Client: My target is a DUF433 domain-containing protein from Cyanophyceae, possibly just one domain of it. Where does my nanobody sit?

Target: MTLQELQERVLQLPLQDRWQLVQQLLGSIQQETLEIGLPLNDEQAFPQIQYWTGTSGQANASIKGTGIRVQTIVIANTEWAWDVNKIAEEYDLSPAQVAEALRFYEAHKAEINDAISSGVALEAAAIHA

Starting nanobody: QVQLVESGGGLVQAGGSLRLSCAASGLTFSRRPTGWFRQAPGKEREFVAAILPKSYTKYADSVKGRFTISRDNSKNTQYLQMNSLKPEDTAVYYCAADGVDDSVNSDEELYWGQGTQVTVSS

Modelled complex:
């Protein structure tokens, strides 16, 4: 089966099935990209993560539509030892959003660790106390 | 426009108690992490306590067991109950709220109140 034939079949699926395939394909690409180090732009690899710049001038990676920063998720996972489901419950997020933030961290460790050290989020300040 | 207004500070003897309040307008405390920080003269501002949207709480080690953070969602107000106060607790106490949620497009990383002075005499 050619790629074009596969694409034609996929486009005939119901909208919900197409959405599910997109989510699974993005997860597969993200995992393989991390394993082999192949560069991929952040929009393609992490569609639920966005950047915004606050009054400090620091770029903040956060979950789209929520304002919850990736560093917040990372602190809860690493310092508080919360799993994905616990974090999702406490921050009113989906497990998929939390898992993507943790994958984003694995790809951007230096950046997120620097953000945690700067203490701009409430949870980061708690570590430094 | 976001505004956080603290109250309840003052002078108290060591071993005493105070309750701080922070009322918010322009944002909803229950939708974001919120908390309290303090700054003593000549020191950097330090974390005291936080409360998460589902009411999980975190405390600085120096205040655990003595301070309790809580929230009244119907009044859009958070509280810091401070018991067994020590002279080391003397500081300006600031209410803080995370600036970004799904209902607010904000330029601020954190919103801060004006501060309320707490002085603990020996």
């Amino acid at each position: 089966m050619t790629l074009q034939e596969l694409q034609e079949r996929v486009l005939q699926l119901p909208l919900q099935d197409r959405w599910q395939l997109v989510q699974q394909l993005l997860g597969s690409i993200q995992q393989e990209t991390l394993e082999i180090g192949l560069p991929l732009n952040d929009e393609q690899a992490f569609p639920q993560i966005q950047y915004w710049t606050g009054t400090s001038g620091q770029a903040n990676a956060s979950i789209k539509g929520t304002g919850i920063r990736v560093q917040t998720i990372v602190i809860a996972n690493t310092e508080w030892a919360w799993d994905v489901n616990k974090i999702a419950e406490e921050y009113d997020l989906s497990p998929a959003q939390v898992a993507e933030a943790l994958r984003f961290y694995e790809a951007h460790k230096a950046e997120i660790n620097d953000a945690i050290s700067s203490g701009v989020a409430l949870e980061a300040a708690a570590i430094h106390a | 426009q976001v505004q956080l207004v603290e109250s309840g500070g003052g002078l108290v003897q060591a071993g005493g108690s105070l309750r701080l309040s922070c009322a918010a307008s322009g944002l909803t405390f229950s939708r974001r992490p919120t908390g309290w920080f303090r700054q003593a003269p000549g020191k950097e501002r330090e974390f005291v306590a936080a409360i998460l949207p589902k009411s999980y709480t975190k405390y600085a080690d120096s205040v655990k067991g003595r301070f309790t953070i809580s929230r009244d969602n119907s009044k859009n107000t958070q509280y810091l109950q401070m018991n067994s106060l020590k002279p080391e607790d003397t500081a300006v106490y600031y209410c803080a709220a995370d600036g970004v949620d799904d209902s607010v497009n904000s330029d601020e990383e954190l919103y801060w109140g004006q501060g309320t002075q707490v002085t603990v005499s020996s």

Consultant: The site spans helices bearing target Trp80, Glu90, Tyr91 and Leu122, a strand with Trp52, and a loop with Arg69. Numbering is sequential along each chain, not an antibody scheme. All structures and binding effects here are computed predictions, not laboratory measurements.

Client: My first nanobody mutant carries Leu52Met, Ser106Pro and Glu108Ala. How does it fare?

Consultant: It is predicted to be harmful, with no reliable pose. Binder Leu52 originally packs against target Trp82 and Tyr91, and binder Glu108 hydrogen-bonds to target Thr55, which alanine's side chain cannot do.

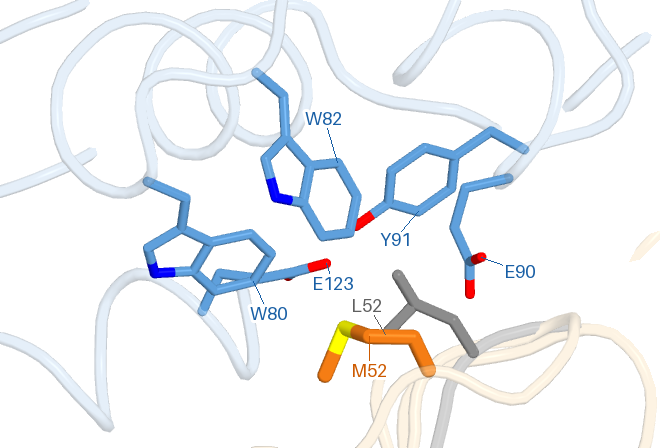
Leu52Met near target Trp82 and Tyr91, with the old side chain gray, the new one orange and target residues blue. These views use one predicted model apiece and draw its polar contacts as dashes; the text goes by what most predictions agree on, which may be fewer bonds.

Client: What about Tyr56Thr, Glu109Tyr and Leu110Asp?

Consultant: The predicted effect is strongly negative, and the placement uncertain. Binder Leu110 rests on target Val120 and Leu122, a greasy patch that probably suits aspartate poorly, though any of the three could be responsible.

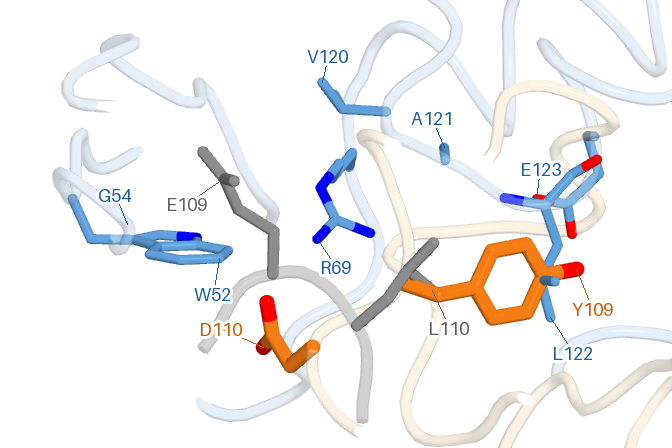
Glu109Tyr and Leu110Asp overlaid on the earlier pose, near target Arg69, Val120 and Leu122.

Client: And Tyr56Leu, Ala96Tyr and Glu109Gln?

Consultant: These are predicted to be very harmful, leaving no trustworthy pose. Binder Tyr56 gives up the ring that lies against target Trp82 and Glu90, while tyrosine at binder position 96 might crowd target Leu122.

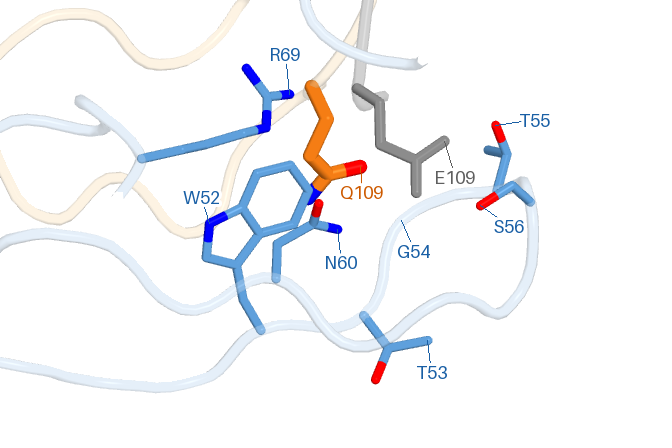
Glu109Gln overlaid on the earlier pose, near target Trp52, Ser56 and Arg69.

Client: Suppose Tyr56Leu comes with Ser106Ala and Leu110Ser?

Consultant: The predicted effect is negative, with the pose unresolved. Binder Ser106 has no stable contact to lose, so I suspect the lost ring or the small, polar serine facing target Leu122.

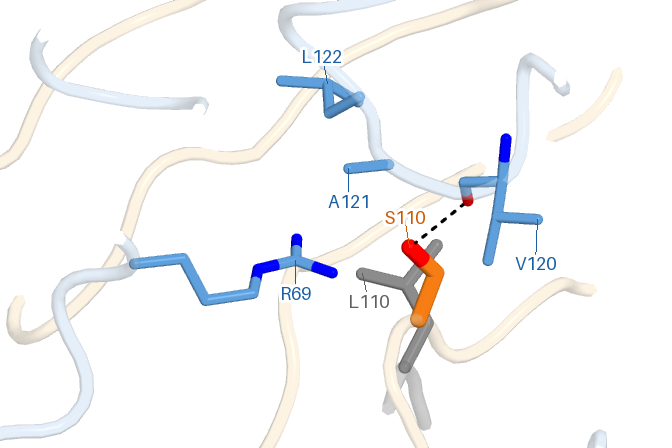
Leu110Ser near target Val120 and Leu122.

Client: What do Leu52Pro, Lys54Leu and Asp101Gly do?

Consultant: They are predicted to be severely harmful, and no dependable pose emerges. Binder Lys54 lies against target Glu89, Glu90 and Asp92, where leucine offers no complementary charge. Proline may also distort CDR2.

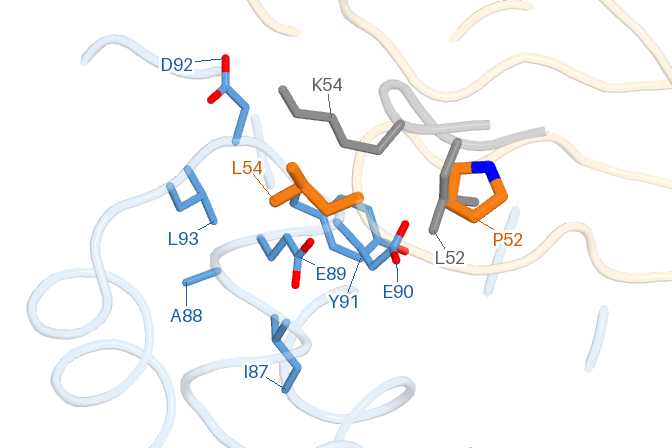
Lys54Leu and Leu52Pro overlaid on the earlier pose, near target Glu89, Glu90 and Asp92.

Client: How about Val100Thr with Glu109Lys?

Consultant: Their predicted effect is strongly negative, with the binder's position in doubt. Binder Val100 packs on target Trp52, and binder Glu109 hydrogen-bonds to target Ser56 and Arg69. Lysine might be repelled by that arginine.

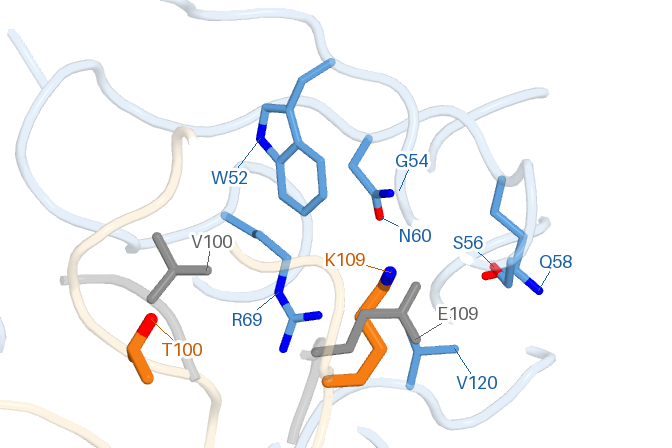
Glu109Lys and Val100Thr near target Trp52, Ser56 and Arg69.

Client: And Leu52Ala with Lys54Arg?

Consultant: The pair is predicted to be harmless but no better, so the start remains the running best. The alanine keeps contact with target Tyr91 but loses Trp82. The arginine adds a salt bridge to target Asp92 and hydrogen bonds to the backbone of Glu89 and Glu90, perhaps compensating.

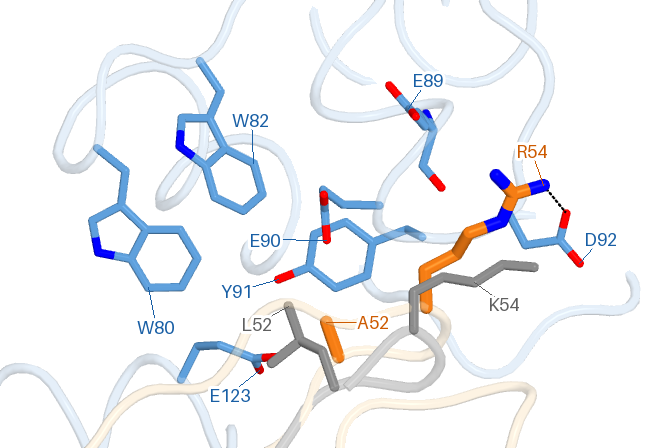
Lys54Arg and Leu52Ala near target Glu89, Glu90, Tyr91 and Asp92.

Client: What happens with Ser106Ile and Glu109Asn?

Consultant: This mutant is predicted to be harmful and cannot be placed reliably. Asparagine may be too short to reproduce binder Glu109's bonds to target Ser56, but the isoleucine could matter too.

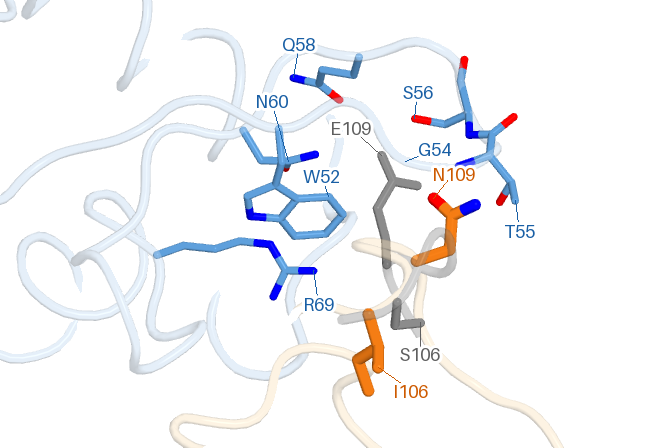
Glu109Asn and Ser106Ile overlaid on the earlier pose, near target Thr55, Ser56 and Arg69.

Client: And Leu52Gly, Tyr56Leu and Glu109Leu?

Consultant: The predicted effect is negative, without a convincing pose. Both CDR2 mutations shrink side chains touching target Trp82, and leucine's side chain cannot hydrogen-bond to target Ser56.

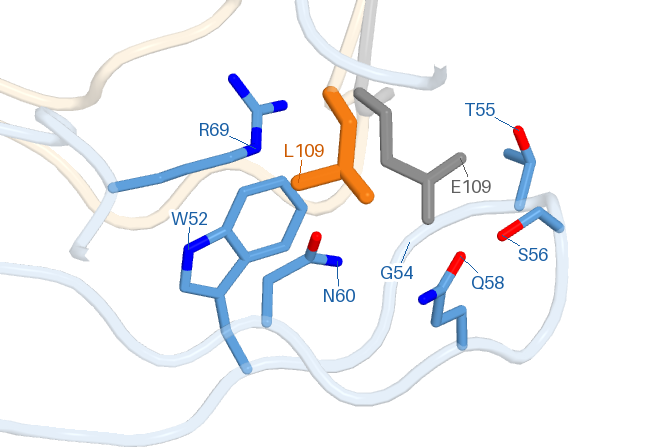
Glu109Leu overlaid on the earlier pose, near target Trp52, Ser56 and Arg69.

Client: What of Pro33Arg with Asp102Thr?

Consultant: They are predicted to be harmful, leaving the arrangement unclear. Binder Pro33 nestles against target Ile68, Tyr91 and Glu123, and binder Asp102 touches target Gly65. These contacts don't reveal which mutation matters.

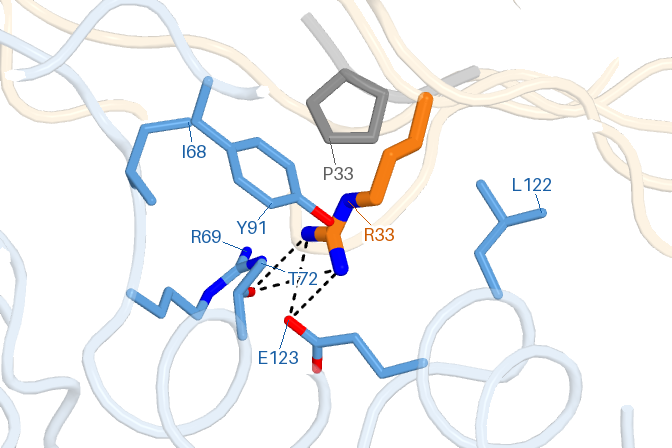
Pro33Arg near target Ile68, Tyr91 and Glu123.

Client: How do Gly35Ala and Pro53Ser fare?

Consultant: Their predicted effect is strongly positive, and this mutant becomes the running best. Binder Gly35 only grazes target Leu122, whereas alanine's methyl packs against it. Serine turns the proline's marginal contact with target Glu90 into a hydrogen bond and packs against target Trp82 and Tyr91, which binder Leu52 stops packing on. Either mutation, or both, could explain the gain.

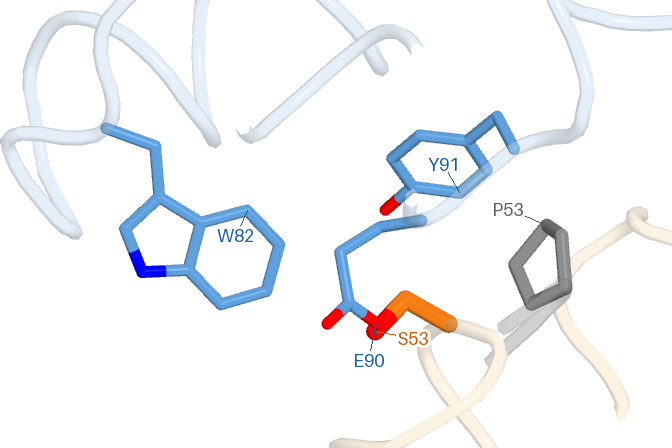
Pro53Ser near target Trp82, Glu90 and Tyr91, with the old binder overlaid on the new pose.

Client: From there, what about Ser55Lys, Ala97Ile and Asp102Asn?

Consultant: The combination is predicted to be harmful. Lysine keeps binder Ser55's backbone hydrogen bond to target Glu90 but loses the side-chain one. Asparagine drops binder Asp102's bond to the backbone of target Gly65, while isoleucine still only brushes target Leu122. The lost bonds plausibly explain the setback.

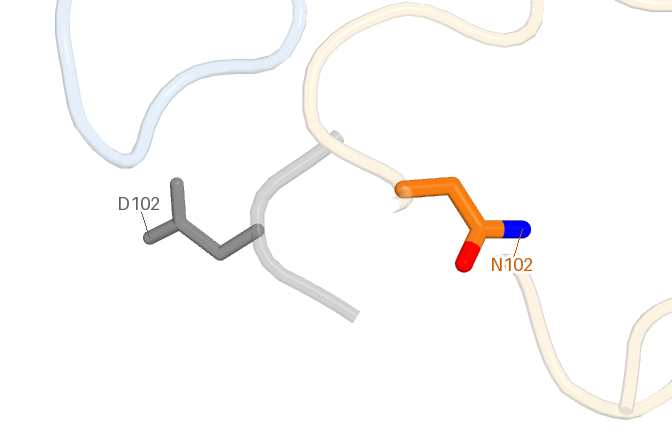
Asp102Asn, with the old binder overlaid on the new pose and no target residue close enough to draw.

Client: And Pro33Lys with Thr34Ile?

Consultant: They are predicted to be harmless, with no real gain, so the running best stands. Lysine retains the proline's contact with target Glu123 but loses Leu122. Binder position 34 hardly reaches the target with either side chain.

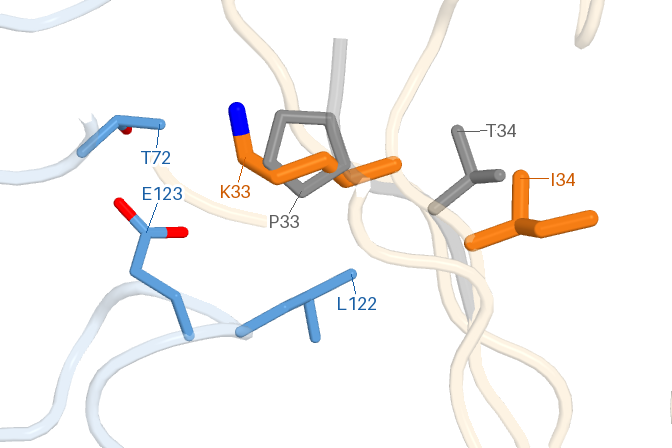
Pro33Lys and Thr34Ile near target Thr72, Leu122 and Glu123.

Client: What about Lys54Asn, Asp102Lys and Glu109Phe?

Consultant: The predicted effect is heavily negative, and no credible pose remains. In the running best, binder Lys54 and Glu109 form salt bridges with target Asp92 and Arg69 respectively. Neither replacement can, and binder Asp102's charge is reversed too.

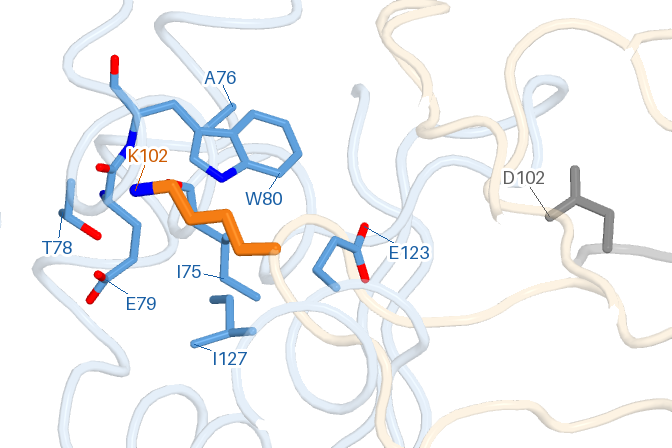
Asp102Lys overlaid on the earlier pose, near target Glu79, Trp80 and Glu123.

Client: And Ser53Pro, Ser55Gly and Glu109Asp?

Consultant: These are predicted to be very harmful, and the pose shifts. Binder positions 53 and 55 lose all stable contact, including their hydrogen bonds to target Glu90, which is the likeliest cause. The aspartate bonds to target Ser56 instead of bridging to Arg69.

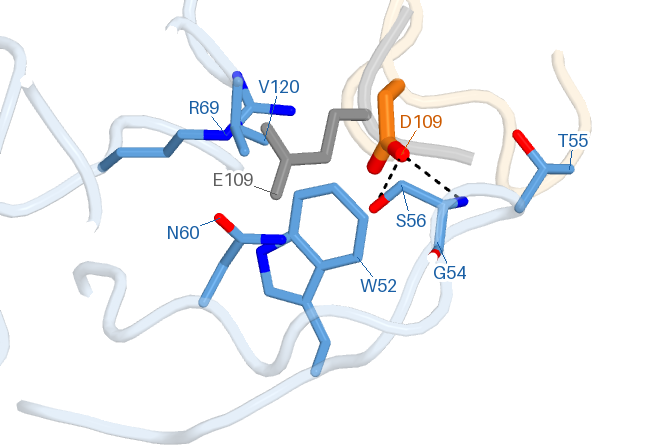
Glu109Asp near target Ser56, Arg69 and Val120.

Client: What do Arg31Tyr, Ala97Leu and Glu109Thr give?

Consultant: They are predicted to be helpful and are carried forward. Tyrosine trades the arginine's contacts with target Thr66 and Ile68 for packing on Tyr91 and Asp92, where its ring may fit well. Leucine makes no lasting contact. Threonine packs against target Arg69 without the salt bridge, so binder Glu109 appears dispensable here. No single mutation can be credited.

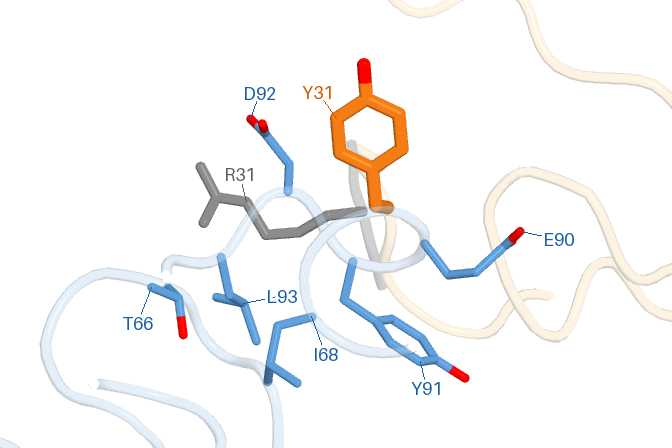
Arg31Tyr near target Ile68, Tyr91 and Asp92.

Client: Which design is best overall?

Consultant: That last mutant, combining Arg31Tyr, Gly35Ala, Pro53Ser, Ala97Leu and Glu109Thr. It is predicted to be far better than the start, with moderate confidence in its interface.

Final nanobody: QVQLVESGGGLVQAGGSLRLSCAASGLTFSYRPTAWFRQAPGKEREFVAAILSKSYTKYADSVKGRFTISRDNSKNTQYLQMNSLKPEDTAVYYCALDGVDDSVNSDETLYWGQGTQVTVSS

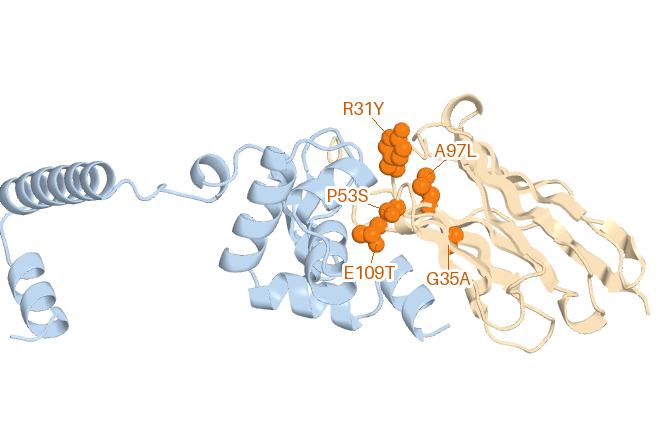
The final complex, with the target pale blue, the binder pale orange and side chains that differ from the start as orange spheres.

Client: So what does this target want?

Consultant: The predictions favor small hydrogen-bonding side chains at binder positions 53 and 55, facing target Glu90, with lysine or arginine at 54 beside target Glu89 and Asp92. They favor binder Tyr56 against target Trp80 and Trp82, and possibly binder Tyr31 against target Tyr91.

The target's Leu122, Ala125 and Ala126 suit nonpolar partners: binder Ala35, Phe37, Phe47 and Leu110. In CDR3, the favored design pairs Asp98 with target Arg69, Val100 with target Trp52, and Asp102 with the backbone of target Gly65. Binder position 109 can be glutamate or threonine.

Since mutations come in groups, the cautions are inferences: avoid polar residues at binder 110, bulky or positive ones at 109, replacing 102's aspartate, removing 54's charge or 56's ring, and giving up the hydrogen bonds to target Glu90.